Q: Which surface of the target, Ribonuclease T, does this 63-residue minibinder cover?

Target sequence: MSEDHFDEEHEGHGGGGGSRHPMAARFRGYLPVVVDVETGGFNSATDALLEIAAVTIGMDERGFVFPEHTYFFRVEPFVGANIEAAALEFTGIKLDHPLRMAVSEETAMNDIFRGVRKALKANGCKRAVLVGHNASFDLGFVNAAVARMDMKRNPFHPFSSFDTATLAGLAYGQTVLAKACQAAGIDFDGREAHSARYDTEKTAELFCGIVNRWKEMGGWEDFDD

Starting binder: MIDFDDLEERLRELKELVEEYRKNPGSEDAEELRRKIMILLMFLFKTGYIDLSEVEEVLAKIE

In silico complex, binder last:
């Protein structure tokens, strides 16, 4: 079934109004998707993408958000990518490990984006917004990978993001991920950190905790145009 | 294993390593100093204690 539009109840109401898709109503047609990357360095244009994880966010019938589906890939460096030796030491990534089972950037991004598009449809959302701790960094690596593979249908907003460092600063006075998690009552084991999967799942728990805390304190207001 | 409660001390250590690197960037120790600096940068950045602009400032000092 190819639908070129939302049904009438979803059309034209940016950020407001009652909807049978409460996630779309909550975030004005955006679906939050948490992303974390492990990389060969800090420069998204030149440095390898080595791991990527994404967690889609669901909403229950009471309007509370939760981490829903996790996607995780070990990624083969693109041809010519820079990899700092310190990055491998920091992450513990062993590129030549026989059980690493890395995939190409194209495979990882296509599979993640397929999962994201499925979540968009299920929630009546038009676009994903990347959520991350220092989100512009992860968004930069996602955008660079998309550009390298010349993908036409990137579901993520090209520059908008939600940054959990800022959100946790507001909610808990803590911008450090581990300290924000502690303040939120989320278990955080520093020995597990620096894996894209672990960090993404913890960031998703934190994001959902902050959104749900806001809801319980009085919530958000609908904005009619 | 890294102690998250010592982030201010880690930042102080980073600044000291950068100062030491800049005193003699051609020394035999420079490669090892650069490695330690990079590991601390990555750690402090991934925790959220420093942002990307702060990383770029440090990278410019050790380029």
């Amino acid at each position: 079934m190819s639908e070129d539009h939302f049904d009438e109840e979803h059309e034209g109401h940016g950020g407001g109004g009652g909807s049978r898709h409460p996630m779309a109503a909550r975030f004005r047609g955006y679906l939050p998707v948490v992303v974390d990357v492990e990389t060969g360095g800090f420069n998204s244009a030149t440095d390898a993408l080595l791991e990527i994880a994404a967690v889609t966010i669901g909403m229950d019938e009471r309007g509370f958000v939760f981490p829903e589906h996790t996607y995780f890939f070990r990624v083969e460096p693109f041809v010519g990518a820079n990899i700092e030796a310190a990055a491998l030491e920091f992450t513990g990534i062993k590129l030549d490990h026989p059980l690493r089972m890395a995939v190409s950037e194209e495979t990882a991004m296509n599979d993640i984006f397929r999962g994201v598009r499925k979540a968009l449809k299920a929630n009546g959302c038009k676009r994903a917004v990347l959520v991350g701790h220092n989100a512009s960094f992860d968004l930069g690596f996602v955008n660079a990978a998309v550009a390298r593979m010349d993908m036409k249908r990137n579901p993520f907003h090209p520059f908008s993001s939600f940054d959990t460092a800022t959100l946790a600063g507001l909610a808990y006075g803590q911008t450090v991920l581990a300290k924000a998690c502690q303040a939120a009552g989320i278990d955080f084991d520093g020995r597990e950190a620096h894996s894209a999967r672990y960090d993404t799942e913890k960031t998703a728990e934190l994001f959902c905790g902050i959104v749900n805390r806001w809801k319980e304190m009085g919530g958000w207001e609908d904005f009619d145009d | 294993m890294i102690d998250f409660d010592d982030l201010e001390e880690r930042l102080r250590e980073l600044k000291e390593l950068v100062e030491e690197y800049r005193k003699n960037p051609g020394s035999e120790d420079a490669e090892e100093l650069r490695r330690k600096i990079m590991i601390l940068l990555m750690f402090l950045f991934k925790t959220g204690y420093i942002d990307l602009s702060e990383v770029e400032e440090v990278l410019a000092k050790i380029e």

A: It covers the target's acidic cluster of D36, E38 and D199, the aromatic residues F42, F90 and F137, and the stretches around A86 and V176, mostly with its second helix. All structures and outcomes here are computational predictions, not experimental measurements.

Q: Are K46V, T47Y and L52F together likely to hurt the interaction?

A: Yes, they are predicted to hurt it badly. Binder K46 forms salt bridges with the target's acidic cluster, which valine cannot do. The binder adopts a different pose, with Y47 hydrogen-bonding to target V37 and E38 and F52 finding no lasting contact. Lost charge pairing is a plausible cause, though the replacements are not separated.

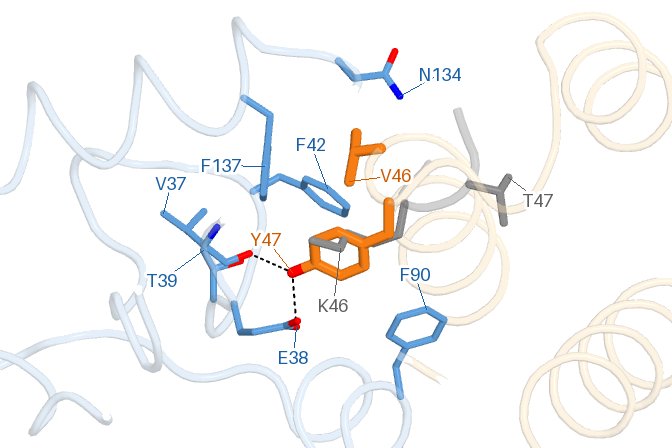
K46V and T47Y near target V37, E38 and F90, with old side chains gray, new ones orange and target residues blue. Here and below, any dashes link polar atoms that lie close in one sampled model; the discussion ignores those that don't recur across predictions.

Q: Weaker or stronger: the starting binder with F4P?

A: Neither, by prediction, so it is not kept. F4 rests on target A178, whereas proline rests on K179, and binder M1 gains target Q182. The aromatic ring seems dispensable.

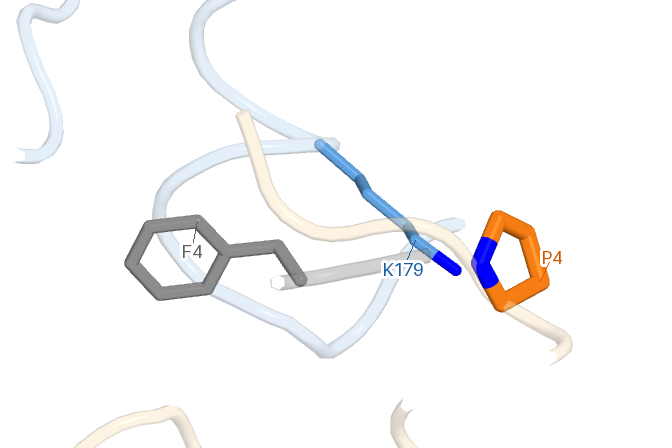
F4P beside target K179, with the old binder laid onto the new pose.

Q: What is the impact of G48D on binding strength?

A: Predicted strength falls sharply, and no reliable pose emerges. G48 sits in a loop, just grazing target H133, N134 and T175. A side chain may crowd this spot or strain a turn that suits glycine.

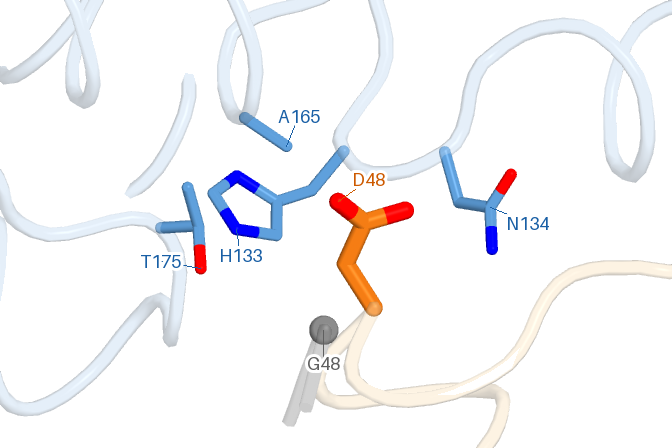
G48D near target H133, N134 and T175.

Q: Would M42L, G48P and Y49E harm binding?

A: Yes, the prediction is far worse, again without a dependable pose. M42 lies against target F42, A86, A87 and F90, and Y49 against V176. The set reshapes one hydrophobic contact, charges another and stiffens the glycine loop, so the blame cannot be assigned.

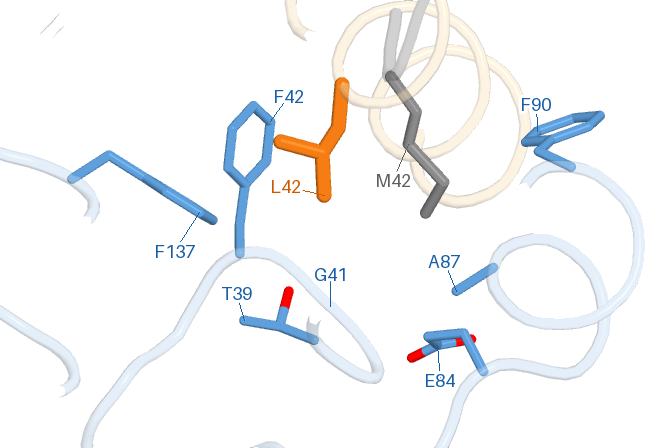
M42L among target F42, A87 and F90.

Q: Is the binder weaker or stronger with I39V, K46H and L59Q?

A: Weaker, the model predicts. V39 keeps isoleucine's contacts with target A86 and E89. H46 hydrogen-bonds to target D199 but lacks the salt bridges, perhaps because histidine is shorter and mostly neutral. Polar Q59 largely gives up leucine's contact with target F42, and binder M38 loses target E84.

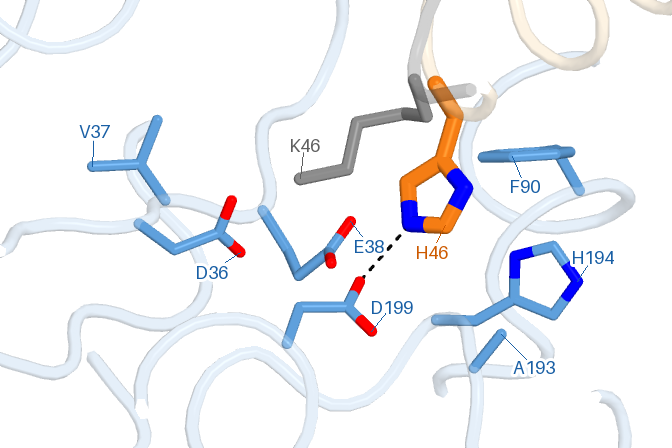
K46H near target D36, E38, H194 and D199.

Q: How does R35H affect binding strength?

A: Predicted strength increases, making this the best design so far. Arginine's salt bridge with target E89 becomes a hydrogen bond, and histidine also settles against target A85 and A86. A compact ring seems to suit this alanine surface while retaining the polar partner.

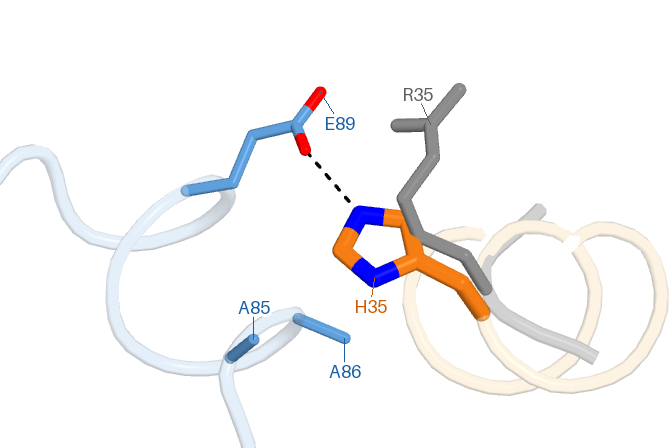
R35H beside target A85, A86 and E89.

Q: With H35 in place, are F45M, K46L and L52R likely to hurt?

A: Yes, severely, according to the model. M45 still touches target F42 and F137, and R52, like the leucine before it, only skims the surface. L46 keeps target F90 but loses the salt bridges to D36 and E38 and the hydrogen bond to V37's backbone. Leaving those acids unpaired is the likeliest explanation.

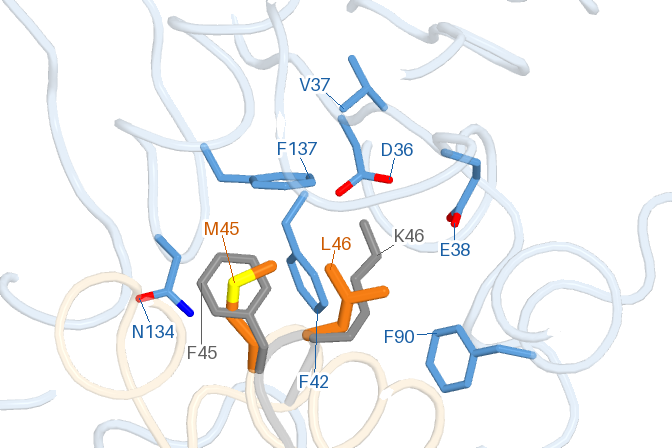
K46L and F45M near target D36, E38, F42 and F137.

Q: Weaker or stronger with L41D?

A: Much weaker in the prediction, which finds no trustworthy pose. L41, on the second helix, leans on target F42. Aspartate probably does poorly because it replaces that hydrophobic contact with a charge that is costly to bury.

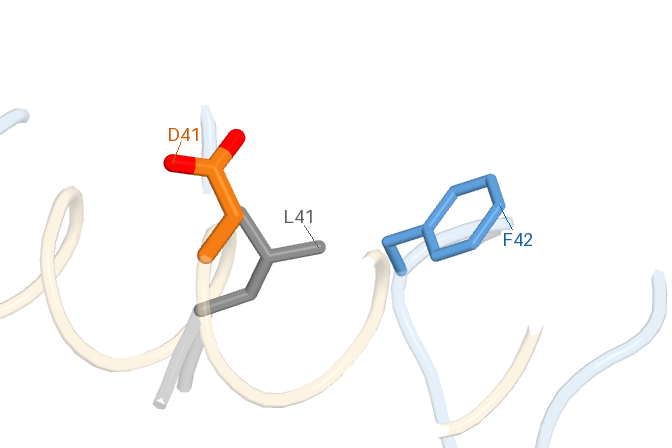
L41D beside target F42.

Q: What does M42F do to binding strength?

A: Predicted strength is about unchanged, so methionine stays. The ring keeps methionine's contacts and adds target G41. Binder L52 gains target F137, while binder F45 loses its backbone hydrogen bond to target N134. The gains and loss may offset each other.

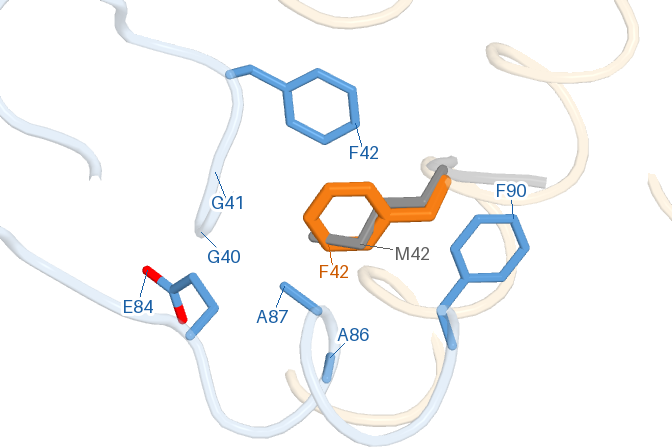
M42F among target G41, F42, A87 and F90.

Q: Is T47Q likely to damage the interaction?

A: No, it is expected to stay much the same, and threonine is retained. Both residues make a backbone-to-backbone hydrogen bond with target L177, which needs no particular side-chain group. Glutamine adds contact with target V176 and a hydrogen bond to A178's backbone, without evident benefit.

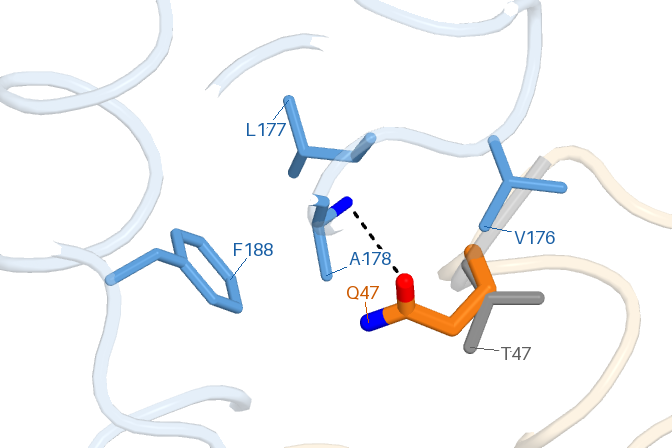
T47Q beside target V176, L177 and A178.

Q: Do M1H, F4H and F45A make the binder weaker or stronger?

A: Far weaker, by prediction, with the pose left uncertain. Beforehand, M1 touches target Q182, F4 touches A178 and F188, and F45 nestles against F42, N134 and F137. Since position 4 tolerates proline, the hole left by alanine at 45 is a stronger suspect, though it is not tested alone.

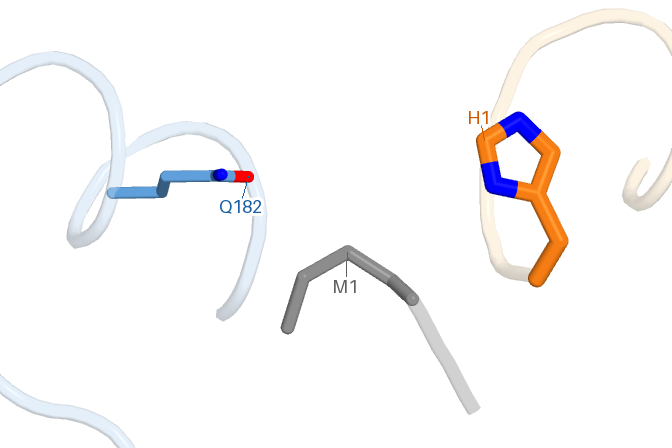
M1H near target Q182, with the variant laid onto the earlier design's pose.

Q: What is the combined impact of M38I, F45L and D51N?

A: Computed binding strength increases, and this becomes the best design so far. I38 touches target E84 and A86, where methionine touched F42 and E84. L45 preserves phenylalanine's contacts, and N51, like aspartate, only brushes target N134.

Elsewhere, binder T47 and I50 gain backbone hydrogen bonds to target H133 and N134 respectively, and M42 trades target A86 for G41. The loop may be seating more closely, but no single replacement can take the credit.

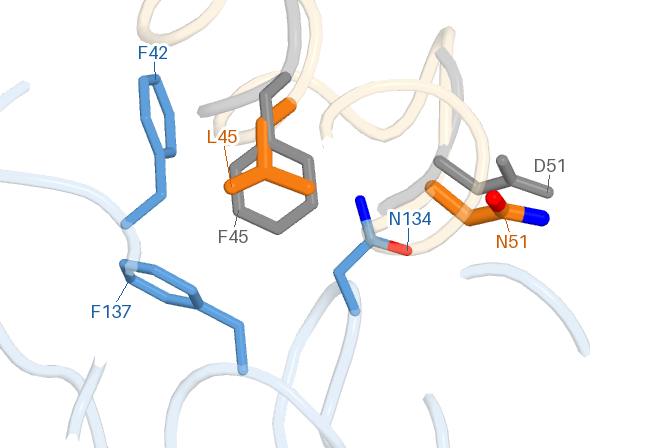
F45L and D51N near target F42, N134 and F137.

Q: On this new background, would F4P hurt?

A: No, predicted binding holds about level, and F4 stays. Phenylalanine now hardly reaches target K179, while proline sits against it. That contact apparently matters little.

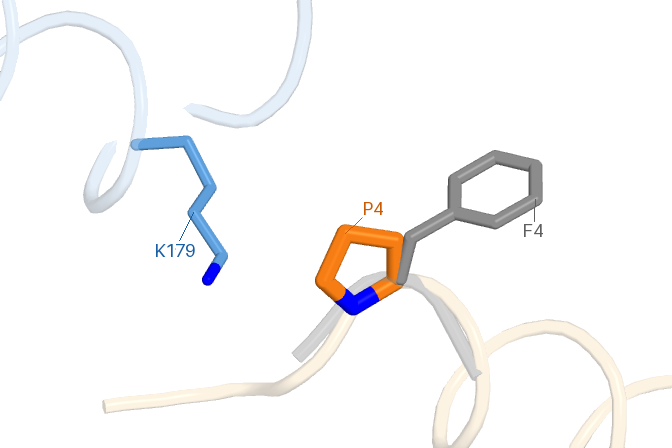
F4P next to target K179.

Q: Weaker or stronger with I38F, L52R and V55T?

A: Weaker, in the model. F38 adds target G41, F42 and A87 to isoleucine's contacts, but binder M42 loses A87, suggesting competition for space. R52 swaps leucine's contact with target F137 for a hydrogen bond to S136's backbone. T55 still meets target F42, though with a more polar side chain. Any of these could contribute.

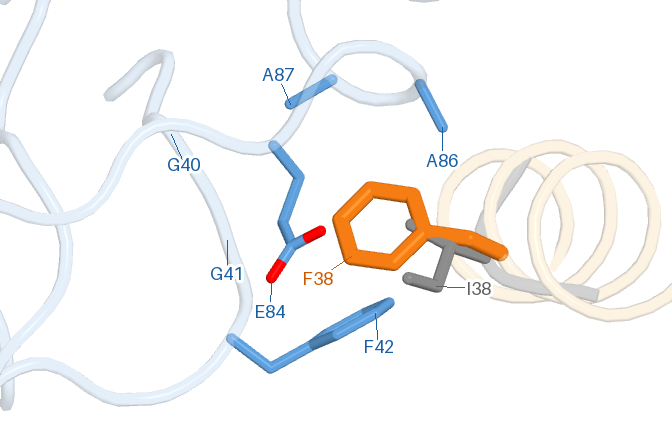
I38F among target G41, F42, E84 and A87.

Q: How do D3Q, F43W and G48Q change binding strength?

A: It is predicted to drop steeply. Q3 hydrogen-bonds to target Q174, where aspartate only skirted K179, and W43 keeps phenylalanine's contact with target F90. Q48 reaches target N134, A165 and D163, but binder L7, M42 and L45 lose target V176, G41 and N134 respectively. A side chain at 48 may wedge the surfaces apart, consistent with the other rounds that replace this glycine.

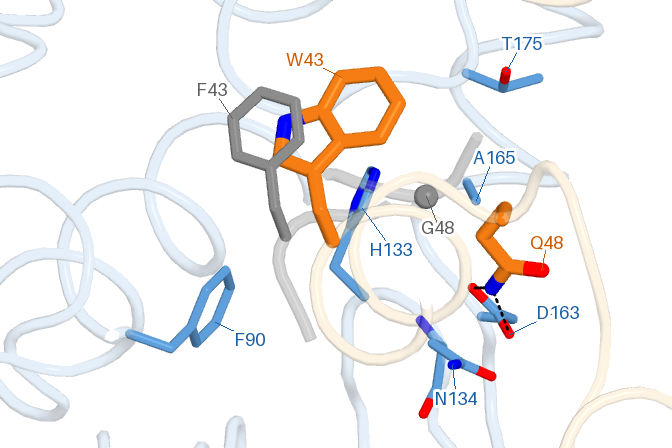
G48Q and F43W near target F90, N134, D163 and A165.

Q: Which design comes out best overall?

A: The one carrying R35H, M38I, F45L and D51N. It is predicted to bind better than the start, with a confidently modelled interface.

Final binder: MIDFDDLEERLRELKELVEEYRKNPGSEDAEELRHKIIILLMFLLKTGYINLSEVEEVLAKIE

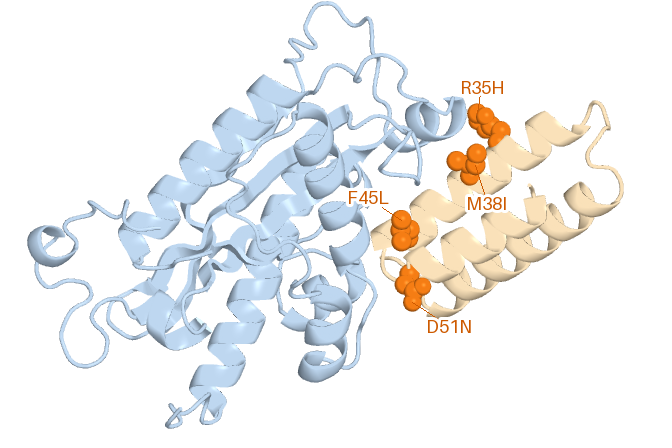
The final complex, with the target pale blue, the binder pale orange and side chains that differ from the start as orange spheres.

Q: What does this target want from a binder?

A: The predictions favor a hydrophobic helix face with a lysine reaching into the acidic cluster. Binder L41, M42, L45, V55 and L59 surround target F42, while M42 and F43 cover F90. Binder position 42 also accepts phenylalanine, and 45 is well served by leucine or phenylalanine. K46 pairs with target D36 and E38, and every variant lacking it fares worse, though always alongside other replacements.

Histidine is favored over arginine at 35, against target A85, A86 and E89. The loop after the second helix does best with glycine at 48 and backbone hydrogen bonds from T47 and I50 to the target. Position 4 is forgiving, and 47 tolerates glutamine.

The clearest things to avoid are aspartate at 41 or 48. With less certainty, the predictions also discourage other side chains at 48, losing the charge at 46, alanine at 45, and polar residues on the third helix's contact face.